# Reshaping a minibinder against a PIN domain protein

The target was a PIN domain-containing protein from the Rhizobium/Agrobacterium group: MILVDTSIWIDHFHSLDARLQSLLEQKQVLVHPFVIGEIGLGNLRQYDLVMQSMKRLHSIGKASDDDVLYFIRSNKLQGAGIGYVDAHLAAAAMLTPGTYLWTRDKRLQRIVENLGISPRL

The starting design was an 89-residue helical minibinder: SGEVKELIEKIAEAYRREAEEAEEEGDEERAERLRELAERLEELAEEIEDPETEIEIGEEVIEAIREADDGPYAMLYIVQLTNLIEELQ

Computed backbone of the complex, before any changes:
């Protein structure tokens, strides 16, 4: 299963991403609640229908704030230049067997590779 | 129940807005294609008379979307319809 970063969704809505389209068709996409929230802050065409559709996708379980703070400390992510939402996504993927985090952010991608949760796309 | 019919009607409205956007951007071929798709969906929604017809027509709408819409929203609409049809049986 592939957990998809917010920026990949946003780019897809501006210009179709064939890999995301294929993953959706194969039912291999997981969505994080915070990704839905970040998309919901954007300027979406078809806002209500898109948000309804996103909520019907398979959701990954959100890690607790305490688990994420432990995750940050244990993996020495402090000062790594990623946001708290990024840390939540990485933690959720690590806690969910068979799940990989798809991102194009260079800093997060390096962390994801070191954790062994980078997808082969 | 009418939930599939209502969703098809909402998707048709969405395609009319996408057609207006395509026209504003100067993509008249896409605008016409999406208007025709919206009209098709509206016609199909009007044919729904009972739960069995609702499932059959919902599947036909999914195929119509696959054939006509190569944009980024198509698969989200298809997934939502698929999940709703599966809830009915």
């Amino acid at each position: 299963m592939i957990l998809v970063d917010t920026s990949i969704w946003i780019d897809h809505f501006h210009s179709l991403d064939a890999r995301l389209q294929s993953l959706l068709e194969q039912k291999q996409v997981l969505v994080h609640p915070f990704v839905i929230g970040e998309i919901g802050l954007g300027n979406l065409r078809q806002y209500d229908l898109v948000m309804q559709s996103m909520k019907r996708l398979h959701s990954i379980g959100k890690a607790s704030d305490d688990d994420v703070l432990y995750f940050i400390r244990s993996n020495k992510l402090q000062g790594a230049g990623i946001g708290y939402v990024d840390a939540h996504l990485a933690a959720a993927a690590m806690l969910t067997p068979g799940t990989y985090l798809w991102t194009r952010d260079k800093r997060l991608q390096r962390i994801v590779e070191n954790l062994g949760i980078s997808p082969r796309l | 129940s009418g939930e599939v019919k209502e969703l098809i009607e909402k998707i048709a409205e969405a395609y009319r807005r996408e057609a207006e956007e395509a026209e504003e951007e100067g993509d008249e071929e896409r605008a016409e294609r999406l208007r025709e798709l919206a009209e098709r969906l509206e016609e199909l929604a009007e044919e729904i008379e009972d739960p069995e017809t609702e499932i059959e027509i919902g599947e036909e709408v999914i195929e119509a979307i696959r054939e006509a819409d190569d944009g980024p929203y198509a698969m989200l609409y298809i997934v939502q319809l698929t999940n709703l049809i599966e809830e009915l049986q």

At the site, the binder's fourth helix and the loop before it lay across a hydrophobic patch that included target F13, V50 and M54. On one side, the binder's first helix faced target R45 and Q46; on the other sat target Q21, L24 and E25.

All structures and changes in binding here were predicted, not measured. Each step made several swaps in the working design, the best binder so far.

## The central patch and its neighbors

We begin with E18Y and Y77Q. Binder E18 had grazed target Q46, while Y77 rested against target L49. The modelled interface deteriorated sharply, and no reliable pose emerged. Losing an aromatic ring beside a leucine may have cost hydrophobic contact, though either swap could have been responsible.

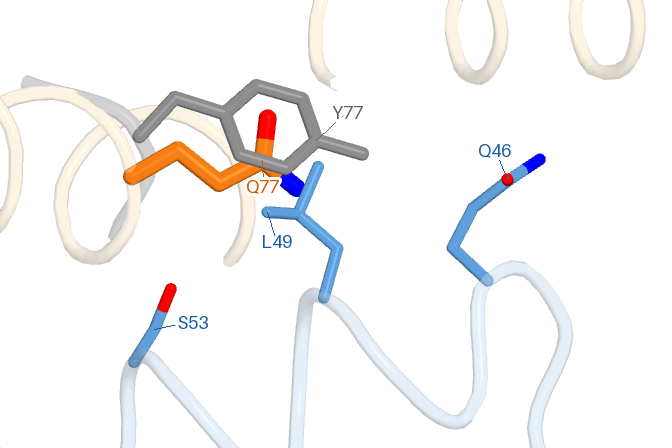
Y77Q overlaid on the earlier pose, with the old side chain gray, the new one orange, and target Q46, L49 and S53 blue. These views use one predicted model apiece and draw its polar contacts as dashes; only those that persist from model to model count as bonds in the text.

The next step combined L7V, E24D and P72K. Binder L7 had skimmed target L49, E24 had no lasting partner, and P72 lay against target H12, F13 and L16, its backbone hydrogen-bonded to H12. This variant underperformed badly in silico and could not be placed with confidence. A long, charged lysine plausibly fitted poorly where the compact proline had sat.

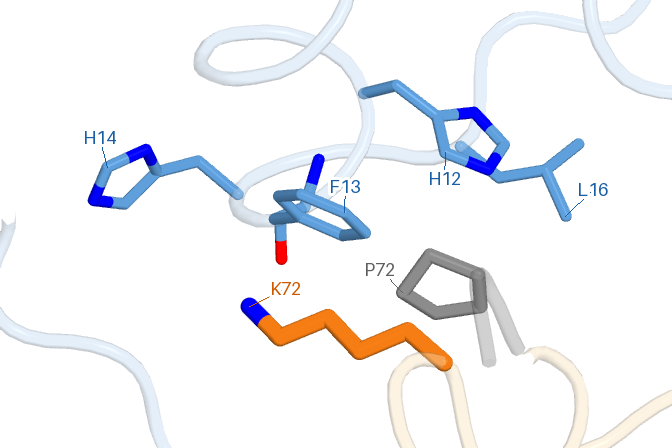
P72K overlaid on the earlier pose, near target H12, F13 and L16.

Then came Y73L, L76M and V79H in the fourth helix. Y73 had touched target F13 and V50, L76 reached target W9, F13 and M54, and V79 brushed target L57. The result was a large deterioration in the model, with no dependable pose. Changing three hydrophobic neighbors together may have disrupted the central fit.

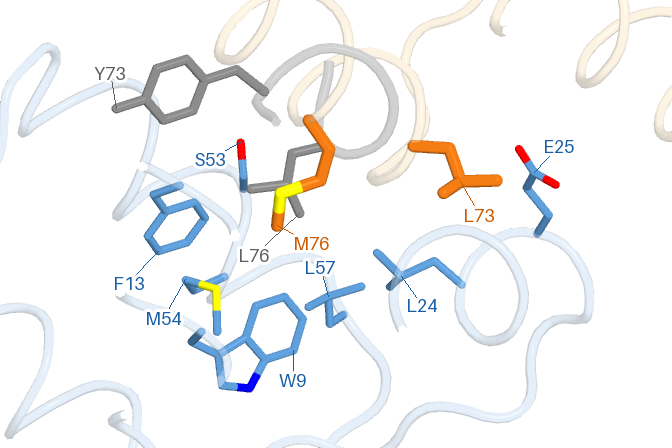
L76M and Y73L, with target W9, F13, M54 and L57.

In the first helix, A14L and E18W replaced two neighbors of target Q46, the alanine in close contact and the glutamate only marginally so. The pair fell far behind in silico, leaving the pose uncertain. Two bulkier side chains probably crowded this edge.

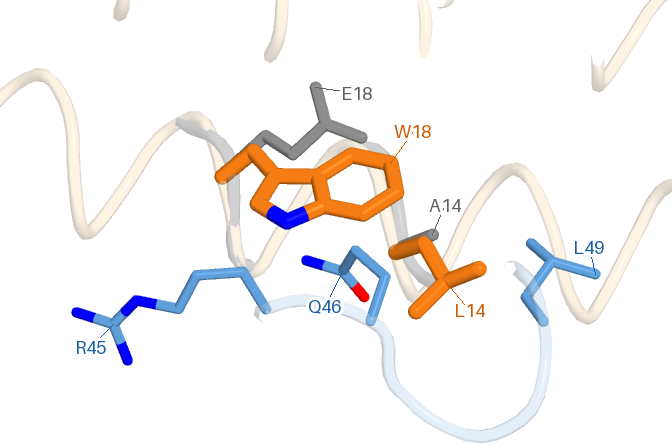
A14L and E18W overlaid on the earlier pose, beside target R45, Q46 and L49.

R17K and L76S followed. Binder R17 had hydrogen-bonded to target Q46, and L76 occupied the central patch. The modelled interface deteriorated severely, and no convincing arrangement was found. Small, polar serine was likely a poor substitute for leucine against such an oily surface.

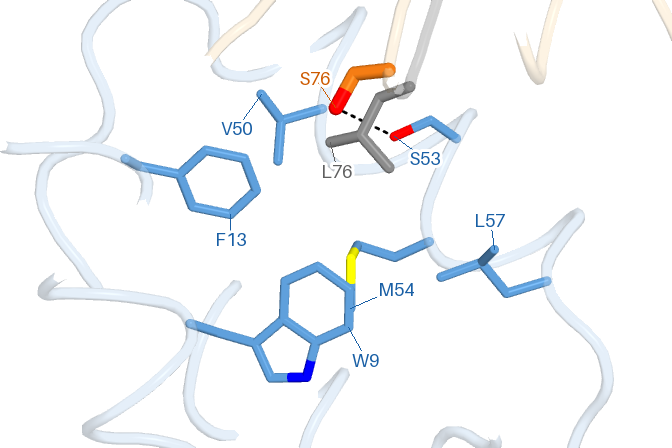
L76S among target W9, F13, V50 and M54.

## The R45 edge and the fourth helix

The next swaps were K10E and A14S, at a lysine that just reached target L49 and the alanine beside target Q46. Predicted binding held level, and the starting design stayed. S14 hydrogen-bonded to Q46, while E10 only grazed target L49 and Q52. Position 14 apparently had room for a small hydroxyl group.

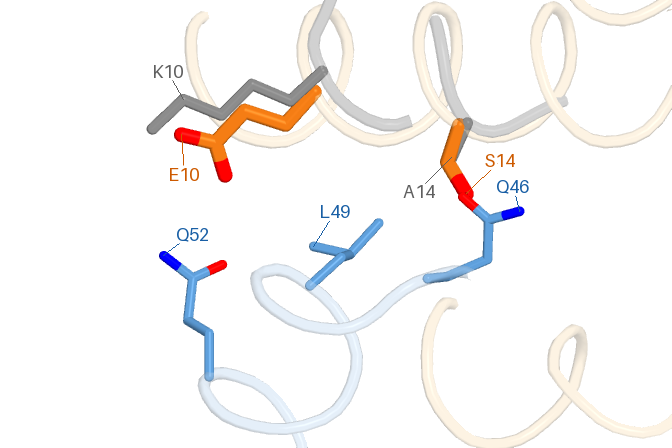
A14S and K10E, with target Q46, L49 and Q52.

E18F and E24D changed two binder glutamates, the first lightly touching target Q46 and the second without a stable contact. This design underperformed in silico. F18 leaned on target R45 and Q46, and binder I11 met target L49, so added contact did not guarantee a gain. Removing a negative charge near R45 may have outweighed it.

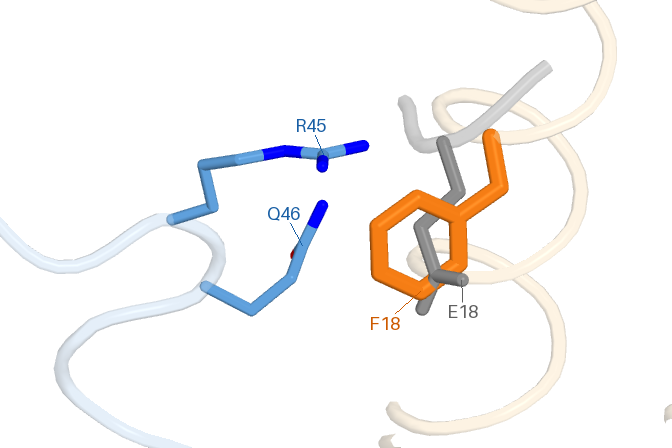
E18F beside target R45 and Q46.

Another step paired L76P, in the central patch, with E86D, where the glutamate had only brushed target K27. The model deteriorated greatly and gave no trustworthy pose. Proline lacks the backbone hydrogen a helix needs, so it may have distorted the helix as well as removing leucine's contacts.

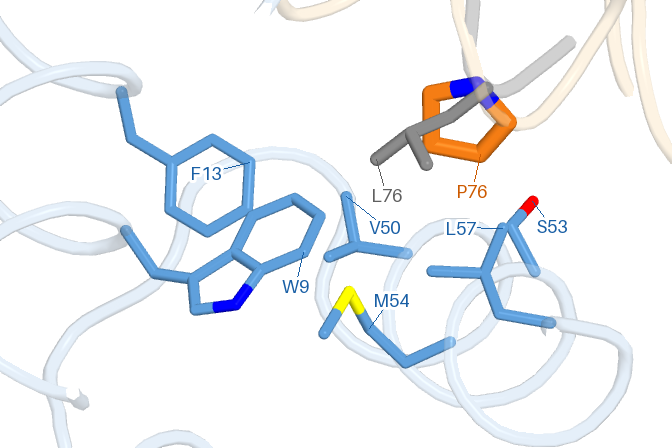
L76P overlaid on the earlier pose, facing target W9, F13 and M54.

Next were E21Y and A74K. Binder E21 had formed a salt bridge with target R45, while A74 had no regular partner. The modelled interface improved, and this became the working design. Y21 lay against R45, K74 made no lasting contact, and the backbone of binder L76 gained a hydrogen bond to target S53. An aromatic ring suits arginine's flat, charged end, which may explain the gain.

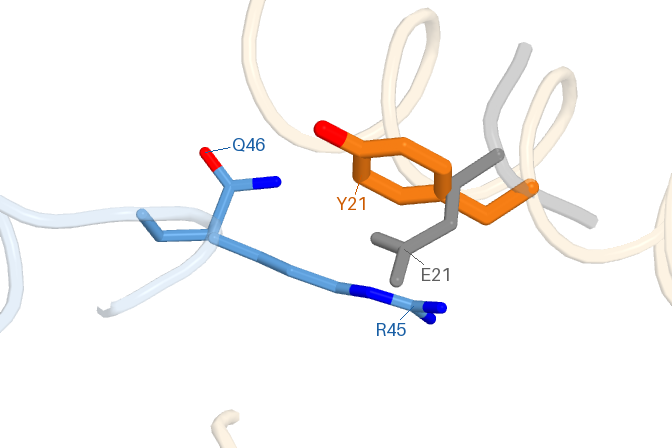
E21Y with target R45 and Q46.

On that background came Y77F and N83E. Y77 had contacted target L49, and N83 had hydrogen-bonded to the backbone of target R56. The variant outperformed the working design in silico and replaced it. F77 kept the L49 contact, while E83 grazed target R56 and H58. Binder K10 settled against L49, and A14 and R17 against target Q46, although A14 lost a backbone hydrogen bond there. A purely hydrophobic ring perhaps suited L49 better.

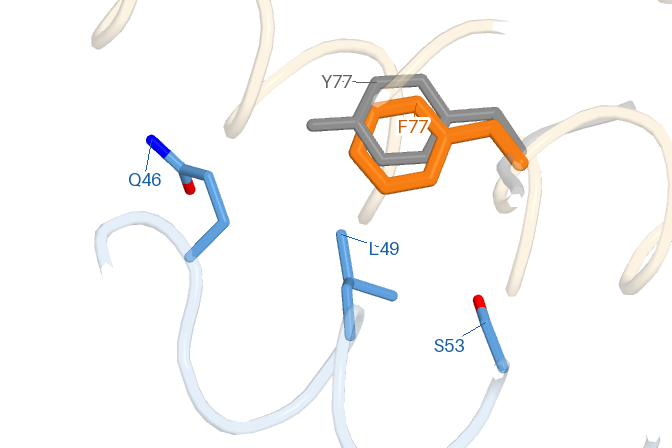
Y77F near target Q46, L49 and S53.

## The polar rim, from Q46 to H58

P72S, Q80M and E87L came together. P72 had touched target H12 and F13, Q80 hydrogen-bonded to target Q52 and S53, and E87 formed a salt bridge with target R56. The modelled interface was about as good as before, and the swaps were not kept. S72 hydrogen-bonded to the backbones of target H12 and L16, M80 lay along Q52, S53 and R56, and the salt bridge disappeared. Gains and losses may have cancelled.

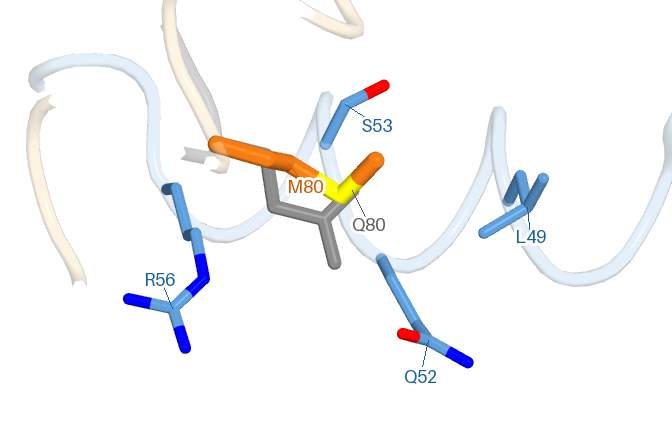
Q80M alongside target Q52, S53 and R56.

We turn to E18N and L84M. By now binder E18 had a salt bridge to target R45 and a hydrogen bond to target Q46, while L84 skimmed target R56. The modelled interface deteriorated. N18 kept the hydrogen bond but lost the bridge, and M84 remained marginal, again suggesting that the charge at position 18 mattered.

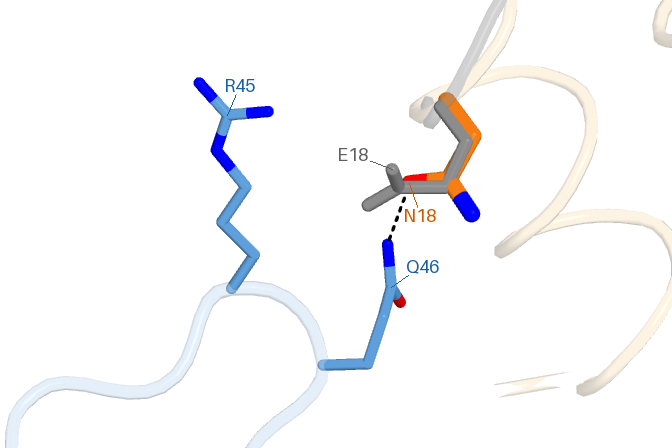
E18N next to target R45 and Q46.

I11M and A14I altered a faint contact with target L49 and the alanine's contact with target Q46. In silico, the pair underperformed by a wide margin. I14 reached both target residues, but binder K10 came away from L49, R17 from Q46, and binder E25 lost its salt bridge to target R45. The branched isoleucine may have wedged the first helix away.

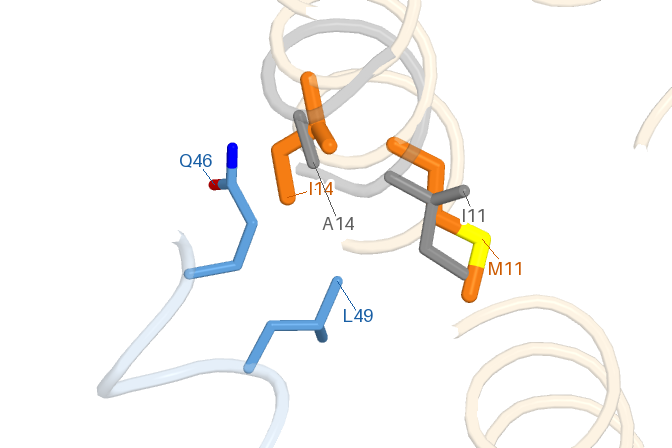
A14I and I11M facing target Q46 and L49.

R17N and Q80A shortened the arginine resting on target Q46 and the glutamine bonded to target Q52 and S53. Here the modelled interface improved, and both swaps were carried forward. N17 hydrogen-bonded to Q46, A80 sat against S53, and binder L76 gained target V50, although Q80's hydrogen bonds and binder Y73's contacts with target R45 were gone. Shorter side chains possibly let the fourth helix seat better.

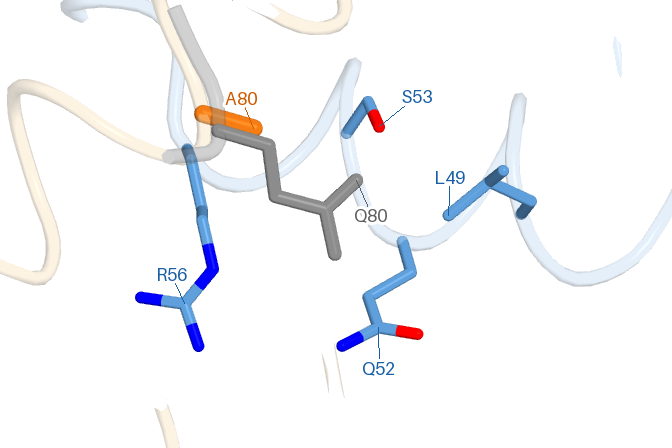
Q80A with target Q52, S53 and R56.

The following step made A14F, beside target Q46, and L76R, where leucine touched target F13, V50, S53, M54 and L57. Computed performance dropped steeply, and the binder had no credible placement. Crowding at position 14 and burying a charge at position 76 were both plausible causes.

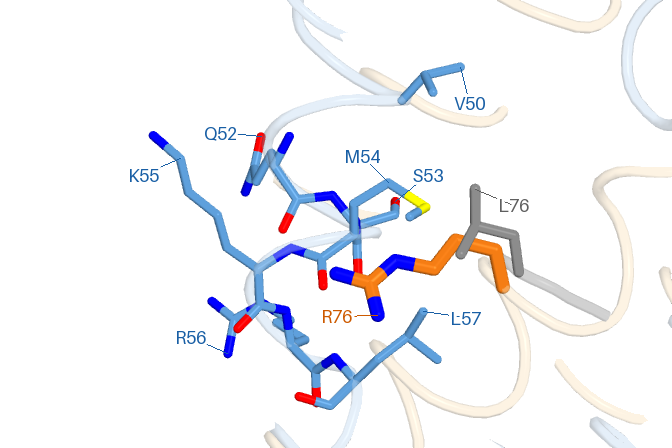
L76R overlaid on the earlier pose, near target V50, S53, M54 and L57.

K10N and E83L replaced residues hydrogen-bonded to target Q52 and H58, respectively. The variant roughly matched the working design in silico and was set aside. N10 preserved the Q52 bond, while L83 traded the H58 bond for contact with target L57. This rim seemed to accept either polar or hydrophobic contact.

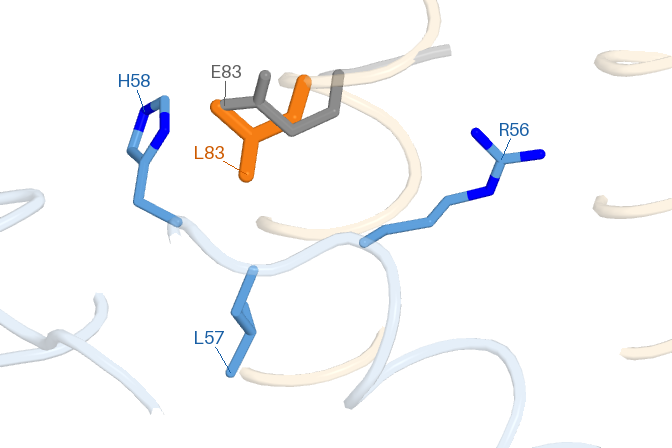
E83L beside target R56, L57 and H58.

## The Q21 and L24 flank

Y73L, M75G and V79A trimmed the fourth helix. Y73 had touched target F13 and V50, M75 covered target Q21, L24 and E25, and V79 met target L57. The trio outperformed in silico and became the working design. L73 retained F13, the G75 backbone hydrogen-bonded to Q21, and A79 made only light contacts. Binder K74 and I78 now reached target Q21 and E25, suggesting that less bulk allowed a closer approach. Y73L had also appeared in an earlier setback, which therefore probably reflected its companions or the different background.

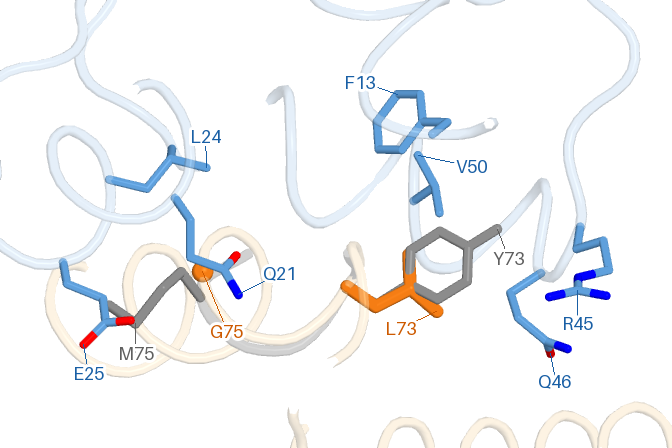
Y73L and M75G, with target F13, Q21, L24, E25 and V50.

Then came N17E, T53S and G75A. N17 had hydrogen-bonded to target Q46 and G75 to target Q21, while binder T53, in the third helix, had no steady partner. The modelled interface neither improved nor deteriorated appreciably, so the working design stood. E17 kept a bond to Q46, and A75 touched target Q21 and L24. However, binder K74 and I78 lost their contacts, and binder R66 lost its salt bridge to target E25, perhaps offsetting what the methyl group added.

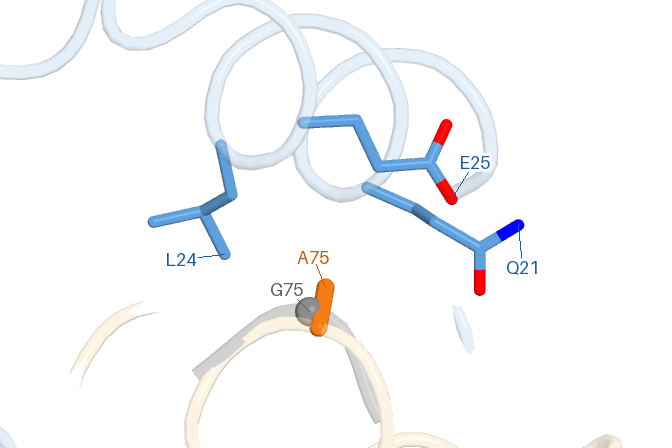
G75A near target Q21, L24 and E25.

## The whole interface

The best design far outperformed the start in silico, with a confidently predicted interface. It carried R17N, E21Y, Y73L, A74K, M75G, Y77F, V79A, Q80A and N83E.

Its sequence was: SGEVKELIEKIAEAYRNEAEYAEEEGDEERAERLRELAERLEELAEEIEDPETEIEIGEEVIEAIREADDGPLKGLFIAALTELIEELQ

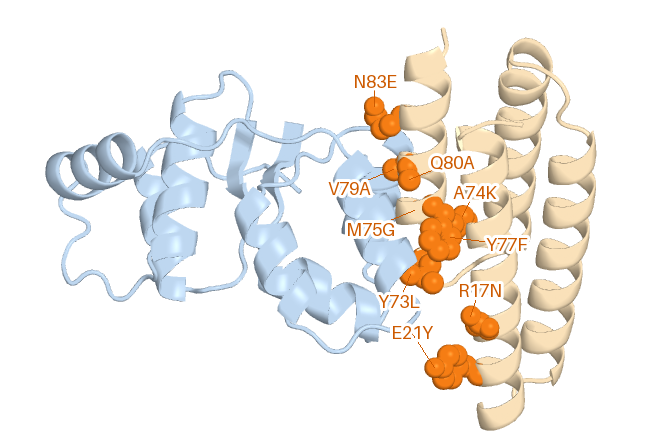
The final complex, with the target pale blue, the binder pale orange, and side chains that differ from the start as orange spheres.

So what did this target want? Because swaps always came in groups, each preference remained an inference. The predictions favored a hydrophobic center: binder L76 against target F13, V50 and M54, flanked by P72 and L73 at target F13 and an aromatic F77 at target L49. Around it they favored small residues at binder positions 75, 79 and 80, even at the cost of some contacts.

At the edges, they favored a small side chain at binder position 14, a hydrogen-bonding one at 17 for target Q46, and acidic E18 and E25 with aromatic Y21 around target R45. Salt bridges from binder R66 and E86 to target E25 and K27 completed the rim, while binder positions 10 and 83 appeared tolerant. The changes to avoid, by these predictions, were bulk at 14, loss of the acid at 18, lysine at 72, glutamine at 77 and, above all, replacing the leucine at 76.